# An antibody Fv against a DUF2187 domain-containing protein, substitution by substitution

The target is the DUF2187 domain-containing protein from Ligilactobacillus apodemi.

Target sequence: MDKMEKRKVRRTEEKFEVSAEGKPYVKGTHVEFTYKRHKFTGIIEKQLRNSAIIVFDPEFADSYIALELKQRIVISYAKMKIIVA

Starting antibody Fv, with heavy (HC) and light (LC) variable chains each numbered sequentially: VH: QVQLPESGPRLVKPSETLSLTCSVSGESVIRFSVDWTWIRQHPGKGLEWIGNIFYTGITFYSPSLKTRLTISIDTSKNQFYLRLNSATAADTAVYYCARFLIEVGPEDGPYPKNVVWGQGTTVTVSS VL: DIVMTQSPLSLPVTPGEPASISCRSSQSFLYPIAPRYIDWYLQKPGQSPQLLIYLLSNRASGVPDRFSGSGSGTYFTLKISRVEAEDVGVYYCMQDFRPRSTFGQGTKVEIK

A model of the two together, with the target as the first chain:
């Protein structure tokens, strides 16, 4: 047990059901979220169990945060809000 | 088994535009975890990163090439492209396209990284 | 932008002996928003490059455990614990921290 690899790489492809909280946040949904005290918007690209992968909207693509995150971020469903046009 | 054949003219005249195509097979270019990348290698020299494109069309370019460089993507053809205007002999190189897969997840990593390279295509800029 | 400087540029090795290649960045990667993106690549003669190490110290799939990466600040090292004949080629470090990447100039490893 002590010799198990502690540096092993995590997998983002675990198969699990999207939580009840996450069900409205389907791929393509436009959302608002806050990260590092800045407000952003983006499009859901993949749902995970309790969070989603979001691609930043173009207006934020040149922001320092979006550049460092290479345009994509994981945000918990509890910390995002659907934008209604 | 992702493959990335590069194609385009092998000989380019000075002042003309160097244009290459990377045809992606084995997966869609519409991948949120992938930076679709161009890299070149001058004769007898090291690797030089040129730039990349995300499937949404967002690009990042090497500062030394930025003023002459356009990278574009056609998701319906599953291809991405390199255009380098005003070619000179200094642009003679082997050009690679590459798939830089950098996975993301709900916590800080490390998440897997995988890079698949094309076989490379030689472009000569000469009179 | 960030310049990556490798040392040595040429490294003759004897099979069975250890080898070490260093890479120095012109800018520190301490305290990034995202994990550090220092990679190592090997280009064997006549081949396209292949990923050896990513995110400073993680071996890519299929890479033997004789390869290890480490470093901090502006100084990074690739070590080969026991060089084998198949390890010949040119080794490149690459920073992939900011939106734009840069390679080191390469280290040619050859059997002495």
């Amino acid at each position: 047990m002590d010799k198990m690899e502690k540096r092993k790489v995590r997998r983002t492809e675990e198969k699990f059901e999207v939580s009840a909280e996450g069900k409205p946040y389907v791929k393509g949904t436009h959302v608002e979220f806050t990260y590092k005290r800045h407000k952003f918007t983006g499009i859901i690209e993949k749902q995970l169990r309790n969070s989603a992968i979001i691609v930043f909207d173009p207006e934020f693509a040149d922001s320092y945060i979006a550049l460092e995150l290479k345009q994509r971020i994981v945000i918990s469903y509890a910390k995002m809000k659907i934008i209604v046009a | 088994q992702v493959q990335l054949p590069e194609s385009g003219p092998r000989l380019v005249k000075p002042s003309e535009t160097l244009s290459l195509t990377c045809s992606v097979s084995g997966e869609s270019v519409i991948r949120f975890s992938v930076d679709w990348t161009w890299i070149r290698q001058h004769p007898g020299k090291g690797l030089e990163w040129i730039g990349n494109i995300f499937y949404t069309g967002i690009t990042f370019y090497s500062p030394s090439l930025k003023t002459r460089l356009t990278i574009s993507i056609d998701t319906s053809k599953n291809q991405f492209y390199l255009r380098l205007n005003s070619a000179t002999a200094a642009d003679t190189a082997v050009y690679y396209c590459a798939r830089f897969l950098i996975e993301v997840g709900p916590e800080d990593g490390p998440y897997p990284k995988n890079v698949v390279w094309g076989q490379g295509t030689t472009v000569t800029v000469s009179s | 932008d960030i310049v990556m400087t490798q040392s040595p540029l040429s490294l003759p090795v004897t099979p069975g002996e250890p080898a070490s290649i260093s890479c120095r960045s012109s800018q520190s990667f301490l305290y990034p928003i995202a994990p550090r993106y220092i990679d190592w690549y090997l280009q064997k003669p006549g081949q396209s490059p292949q990923l050896l190490i990513y995110l400073l110290s993680n071996r890519a799939s299929g890479v033997p455990d004789r390869f290890s990466g480490s470093g901090s600040g502006t100084y990074f090292t690739l070590k080969i614990s026991r060089v084998e004949a198949e390890d010949v080629g040119v080794y490149y470090c690459m920073q992939d921290f900011r939106p734009r990447s840069t390679f080191g100039q390469g280290t040619k490893v050859e059997i002495k």

Structures and outcomes here are computed by a structure prediction model, not measured, and may not reflect real binding.

## 1. HC Pro110Asn, HC Tyr111Arg and LC Tyr54Trp

Two of these substitutions sit in CDR-H3 and the third in the light-chain framework. In the starting design, none of the three original residues holds a steady contact with the target. The variant ranks lower than the starting design, which remains the running best. The model does not place the new side chains confidently, so the contacts cannot explain the drop or divide it among the three changes.

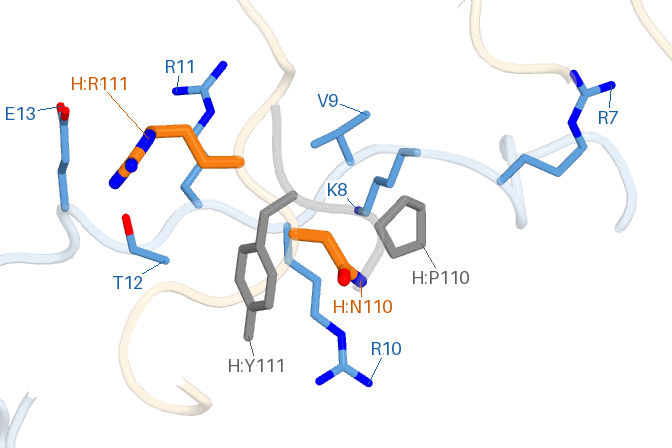
HC Pro110Asn and Tyr111Arg near target Arg7 to Glu13, with old side chains gray, new ones orange and target residues blue; the variant is laid onto the earlier pose. Dashes in these pictures mark polar contacts in a single prediction; the text goes by what most predictions agree on, which may be fewer bonds.

## 2. HC Pro110Ile

The same CDR-H3 proline, still without a steady target contact, becomes isoleucine. Predicted binding is improved, and this variant becomes the running best. Ile110 now packs against target Arg7 and Val9 and forms a backbone-to-backbone hydrogen bond with Arg10. Nearby, HC Pro106 gains contact with Leu48 and HC Pro112 with Arg10. A likely reason is that isoleucine offers a larger nonpolar surface to Val9.

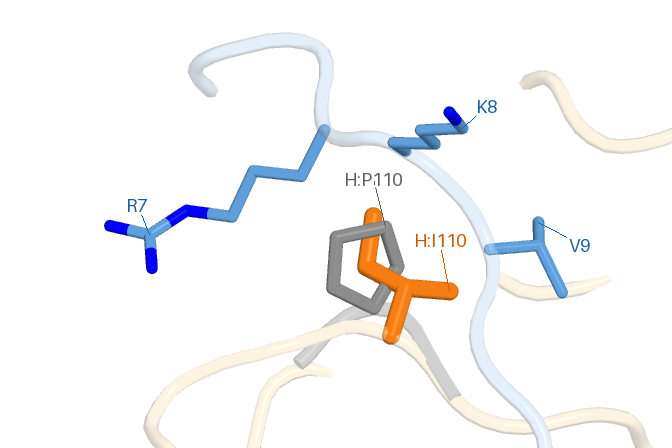
HC Pro110Ile with target Arg7, Lys8 and Val9.

## 3. HC Phe54Leu

Phe54, in CDR-H2, packs against target Val55, Gln71 and Arg72. Leucine keeps the nonpolar character but removes the aromatic ring. Computed binding goes down sharply, and the running best is unchanged. The model finds no reliable position for Leu54. The loss probably reflects the missing ring, since an aromatic face suits both a nonpolar valine and a cationic arginine.

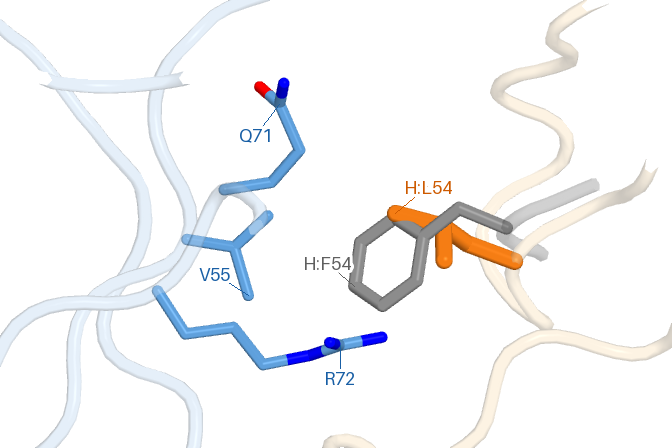
HC Phe54Leu with target Val55, Gln71 and Arg72.

## 4. HC Glu107Asp

Glu107 lies in CDR-H3 and makes no steady contact with the target. Aspartate preserves its negative charge on a side chain one carbon shorter. The variant ranks far lower and is not carried forward. Its pose is uncertain, and because the original glutamate touches nothing consistently, the contacts leave this large effect unexplained.

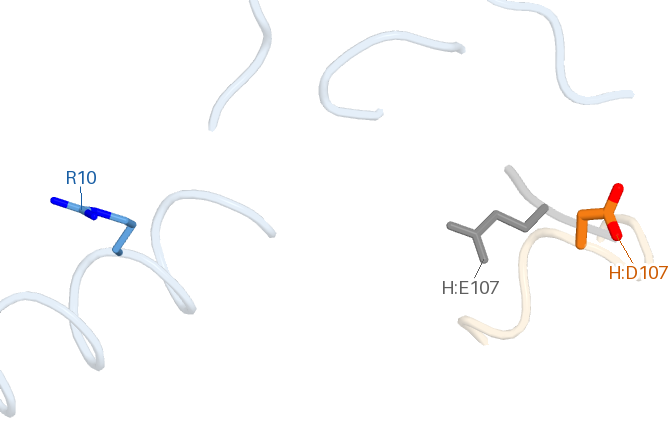
HC Glu107Asp with target Arg10.

## 5. HC Tyr111Glu

In the running best, CDR-H3 Tyr111 packs against target Arg10, Arg11 and Thr12. Glutamate replaces that aromatic surface with a negative charge. Predicted binding is much weaker, so Tyr111 stays. No dependable pose emerges for Glu111. Opposite charge alone might seem attractive beside two arginines, so the result hints that tyrosine's broad aromatic surface matters more here.

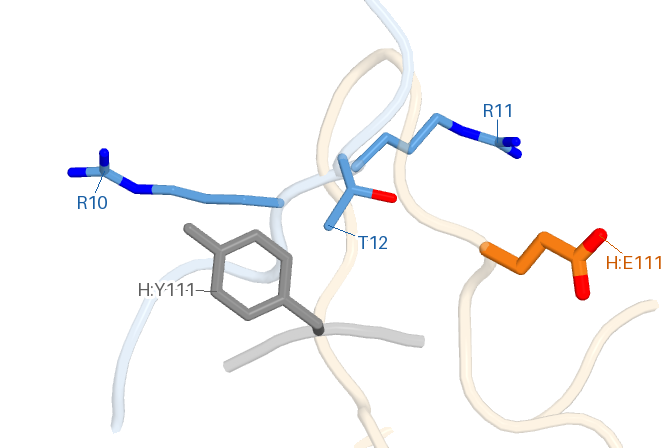
HC Tyr111Glu with target Arg10, Arg11 and Thr12, the variant laid onto the earlier pose.

## 6. HC Asp35Phe

Asp35, in CDR-H1, forms a salt bridge with target Arg72. Phenylalanine is larger and uncharged. The variant ranks far lower than the running best, which is retained. The new side chain's placement is not trustworthy, but phenylalanine cannot form a salt bridge, and losing that charge pairing with Arg72 is the probable cause.

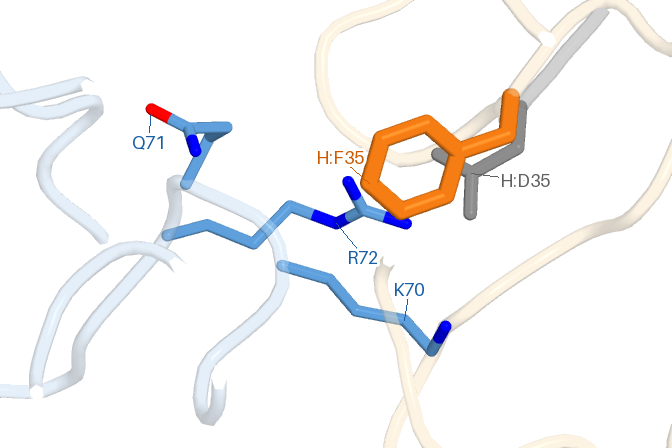
HC Asp35Phe with target Lys70, Gln71 and Arg72, the variant laid onto the earlier pose.

## 7. HC Gly105Met

Gly105 sits in CDR-H3, making only slight contact with target Thr12 and Val74. Methionine adds a long, flexible side chain where there was none. Predicted binding is reduced, and the glycine is kept. The model gives no firm position for Met105; the added bulk may be hard to fit so close to the target.

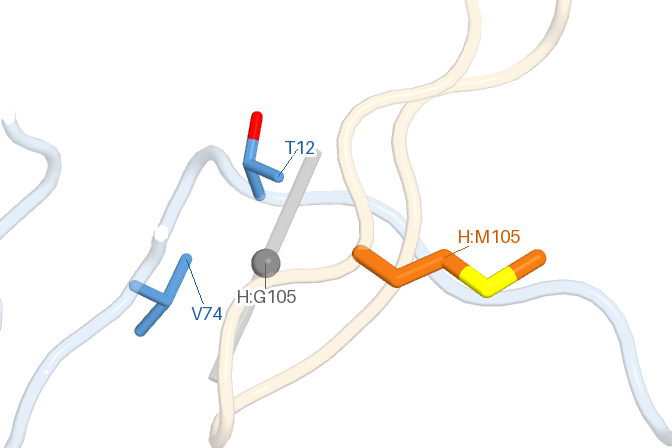
HC Gly105Met with target Thr12 and Val74, the variant laid onto the earlier pose.

## 8. HC Val34Thr, HC Tyr55Ser and LC Pro99Ala

Val34, in CDR-H1, lightly touches target Arg72. Tyr55, in CDR-H2, hydrogen-bonds to Glu45, while LC Pro99, in CDR-L3, packs against Leu67. With all three replaced, computed binding falls a long way and the running best stands. The interface is not confidently modelled. Serine's shorter side chain may fail to reach Glu45, but the combination cannot show which substitution does the damage.

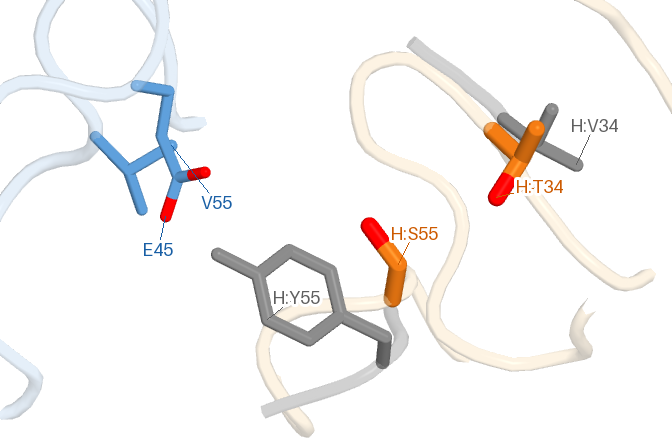
HC Val34Thr and Tyr55Ser with target Glu45 and Val55, the variant laid onto the earlier pose.

## 9. LC Arg98Asn

Arg98 is in CDR-L3, where its backbone hydrogen-bonds to target Lys70. The variant ranks lower, so arginine remains. Asn98 packs against Leu67 and Lys70, and its side chain hydrogen-bonds to the backbone of Leu67. However, the backbone bond to Lys70 disappears, as does HC Ile58's packing on Gln71. Those losses may outweigh the new local contacts.

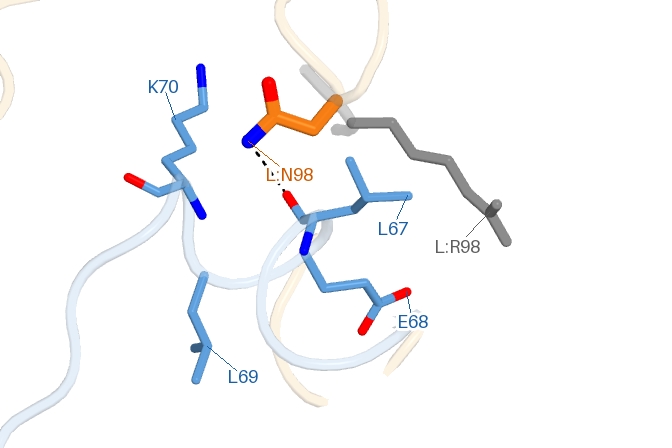
LC Arg98Asn with target Leu67, Glu68, Leu69 and Lys70.

## 10. HC Pro112Phe

Pro112, in CDR-H3, packs against target Val9, Arg10 and Arg11. Phenylalanine brings a large aromatic ring to this position. Predicted binding is much stronger, and the variant becomes the running best. Surprisingly, Phe112 itself has no steady target contact. Instead, the pose shifts: HC Val34 gains a backbone hydrogen bond to Arg72, Ile58 packs on Pro58 and Val104 packs on Val74. Ile58 loses Gln71, and Ile110 loses Arg7. The benefit therefore appears indirect, though the contacts do not show how the ring produces it.

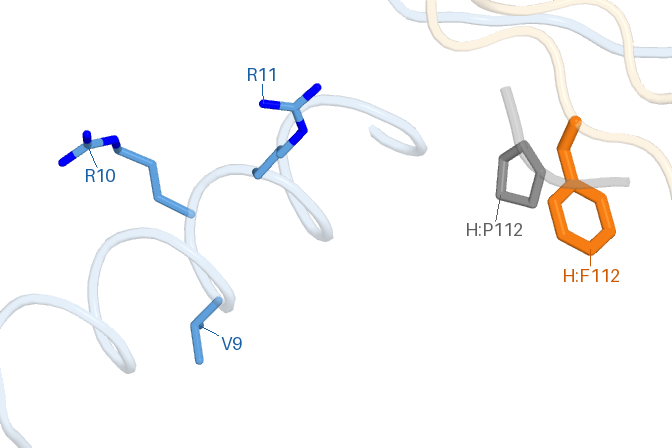
HC Pro112Phe with target Val9, Arg10 and Arg11.

## 11. LC Tyr37Arg, LC Asp96His and LC Phe97Trp

Tyr37, in CDR-L1, hydrogen-bonds through its side chain to the backbone of target Glu68 and packs against Lys70. In CDR-L3, Asp96 makes a salt bridge and a backbone hydrogen bond to Lys70, and Phe97 packs against Glu68. The triple variant ranks lower and is set aside. Arg37 keeps its bond to Glu68 but brings like charge near Lys70; His96 keeps only the backbone bond; Trp97 packs on Glu68 and adds a hydrogen bond to it. The pose also shifts, with HC Ile102 trading Lys70 for Arg72, Phe112 gaining Lys70, Ile58 losing Pro58 and Val104 losing Arg72. A less favorable charge balance around Lys70 is a plausible reason, although the three effects cannot be separated.

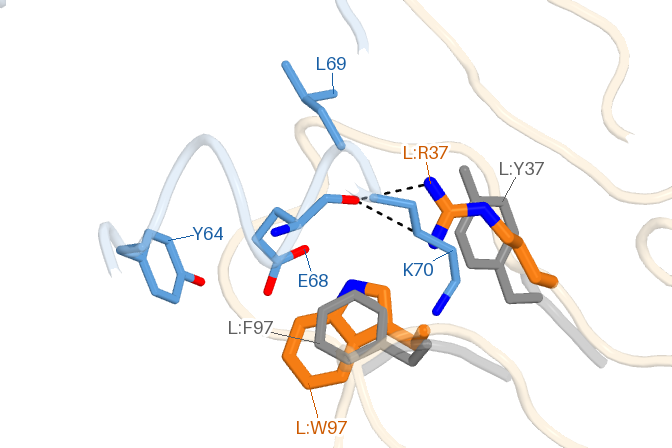
LC Tyr37Arg and Phe97Trp with target Tyr64, Glu68, Leu69 and Lys70, the old binder laid onto the new pose.

## 12. HC Ile102Leu, LC Ile33Asn and LC Pro99Ala

HC Ile102, in CDR-H3, packs against target Lys70. LC Ile33, in CDR-L1, packs against Lys36, Ile65, Glu68 and Leu69, and CDR-L3 Pro99 against Leu67. Together, the substitutions improve predicted binding, and all three enter the running best. Leu102 contacts both Lys70 and Arg72, Ala99 still packs on Leu67, and Asn33 only grazes Glu68. Elsewhere, HC Pro106 gains Val74, while LC Arg98 packs on Tyr64 and Leu67. These gains may offset the packing lost at position 33, but no single substitution can claim the credit.

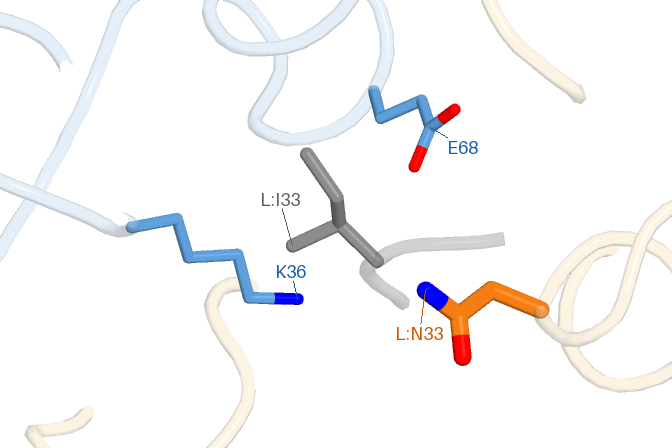
LC Ile33Asn with target Lys36 and Glu68, the old binder laid onto the new pose.

## 13. HC Ser33Tyr

Ser33, in CDR-H1, makes only a light contact with target Arg72. Tyrosine is much larger. The variant ranks far lower, leaving the running best in place. Tyr33 has no confident placement; the small serine may simply suit a crowded position better.

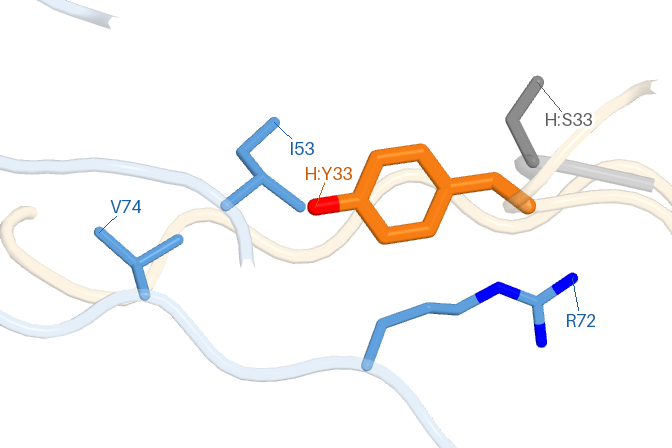
HC Ser33Tyr with target Ile53, Arg72 and Val74, the variant laid onto the earlier pose.

## 14. HC Gly105Phe

Gly105 in CDR-H3 now only brushes target Val74. Phenylalanine introduces a bulky aromatic ring. Computed binding drops heavily, and glycine is retained. Phe105 does pack against Met4 and Arg7, and HC Phe32 gains packing on Arg72. Yet the pose shifts, costing Phe54 its contact with Val55, Ile58 with Pro58 and Leu102 with Arg72. The ring's bulk probably displaces better contacts than it creates.

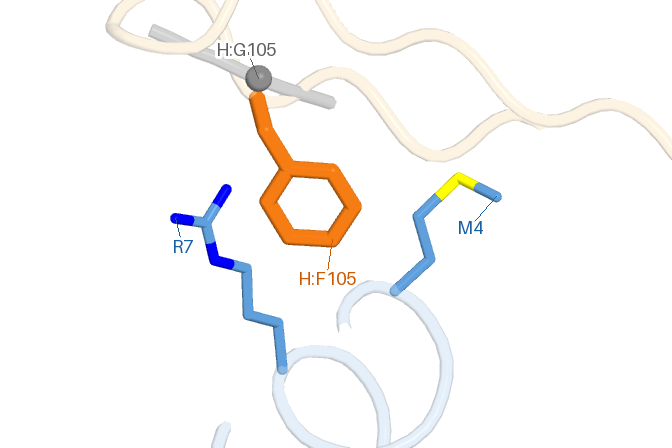
HC Gly105Phe with target Met4 and Arg7, the old binder laid onto the new pose.

## 15. HC Phe32Trp

Phe32, in CDR-H1, packs against target Glu45, Lys46 and Ile53, and its backbone hydrogen-bonds to Arg72. Tryptophan is also aromatic, but larger. Predicted binding is far weaker, and the running best does not change. Trp32 reproduces every one of those contacts, but the pose shifts: Ile58 loses Pro58, and Leu102 loses both Lys70 and Arg72. The larger ring may force that movement.

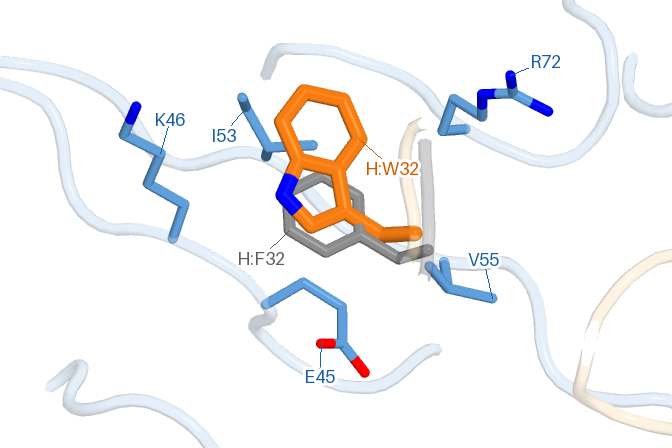
HC Phe32Trp with target Glu45, Lys46, Ile53, Val55 and Arg72.

## 16. HC Phe54Leu, HC Tyr55Ser and HC Thr56Asn

These neighbors form a stretch of CDR-H2. Phe54 packs against target Val55, Gln71 and Arg72; Tyr55 hydrogen-bonds to Glu45; Thr56 has no steady contact. The variant ranks far lower and is dropped. None of the new side chains is placed reliably. Losing the ring at 54 is a likely contributor, consistent with the earlier single substitution, but the shares of the other two remain unknown.

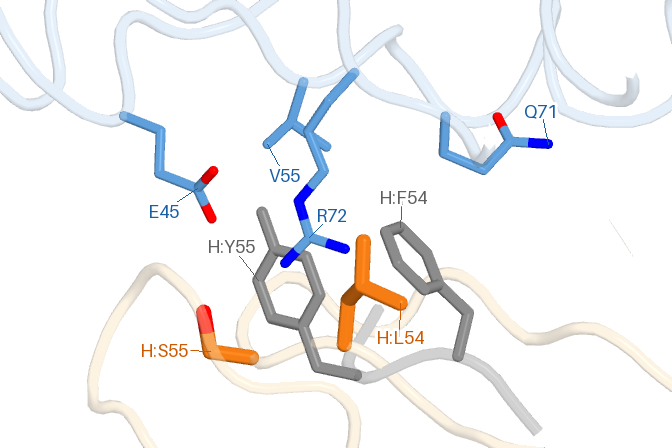
HC Phe54Leu and Tyr55Ser with target Glu45, Val55, Gln71 and Arg72.

## 17. HC Ser33Glu, HC Tyr55Ser and LC Asp96Thr

Ser33 grazes target Arg72, Tyr55 hydrogen-bonds to Glu45, and LC Asp96 holds Lys70 through a salt bridge and a backbone hydrogen bond. Replacing all three makes predicted binding much weaker, and the running best is kept. Glu33 lightly touches Val9, Glu45, Ile53 and Arg72. Ser55 hydrogen-bonds to Lys27 instead of Glu45, and Thr96 keeps hydrogen bonds to Lys70 without the salt bridge. The pose shifts, so HC Thr56 gains Ile43, Glu45 and Val55, while Phe32 loses its backbone bond to Arg72, Ile58 loses Ala61 and Phe60 loses Leu67. Less favorable charge pairing may contribute, but the changes cannot be ranked individually.

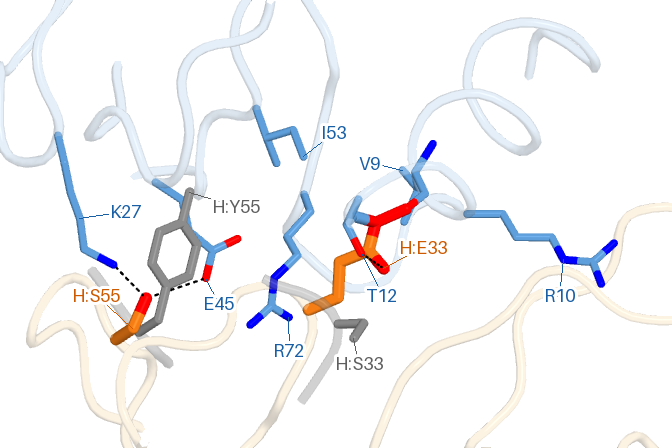
HC Ser33Glu and Tyr55Ser with target Val9, Arg10, Thr12, Lys27, Glu45, Ile53 and Arg72, the old binder laid onto the new pose.

## The overall best design

The best-ranked design is the variant from trial 12. It carries HC Ile102Leu, Pro110Ile and Pro112Phe with LC Ile33Asn and Pro99Ala, and it ranks far higher than the starting design.

Final design: VH: QVQLPESGPRLVKPSETLSLTCSVSGESVIRFSVDWTWIRQHPGKGLEWIGNIFYTGITFYSPSLKTRLTISIDTSKNQFYLRLNSATAADTAVYYCARFLLEVGPEDGIYFKNVVWGQGTTVTVSS VL: DIVMTQSPLSLPVTPGEPASISCRSSQSFLYPNAPRYIDWYLQKPGQSPQLLIYLLSNRASGVPDRFSGSGSGTYFTLKISRVEAEDVGVYYCMQDFRARSTFGQGTKVEIK

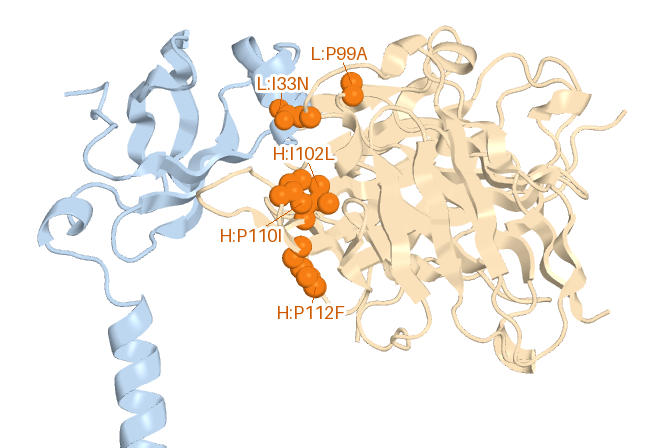
The whole final complex, with the target pale blue, the binder pale orange and side chains that differ from the start shown as orange spheres.

## What this target wants from a binder

The predictions favor a binder that meets the target's Arg72 and Lys70 with negative charge and surrounds them with nonpolar and aromatic surface. HC Asp35 pairs with Arg72, and its replacement by phenylalanine is strongly disfavored. LC Asp96 pairs with Lys70; both variants that lose this charge rank lower, but always alongside other changes.

Phenylalanine is favored at HC 32 and 54: tryptophan fails at the first and leucine at the second. Tyrosine is favored at HC 111 over glutamate, and probably over arginine, which was tried only in combination. HC Tyr55 supplies a hydrogen bond to Glu45 and is best kept, though serine there was never tested alone.

In CDR-H3, isoleucine at 110 and phenylalanine at 112 are each supported by a single substitution, the latter without a clear contact-based reason. Glycine at 105 should stay, since both larger side chains rank lower. Serine at HC 33 also looks preferable to tyrosine, with glutamate doubtful. HC Glu107 is best left alone, even though its role is unclear.

On the light chain, arginine at 98 is favored over asparagine; in the final model it packs on Tyr64, Leu67 and Glu68 and forms a salt bridge with Glu68. The leucine at HC 102, asparagine at LC 33 and alanine at LC 99 are supported only as a set. Above all, the predictions warn against judging a substitution by its local contacts alone: a side chain can keep or gain contacts while the rest of the interface shifts for the worse.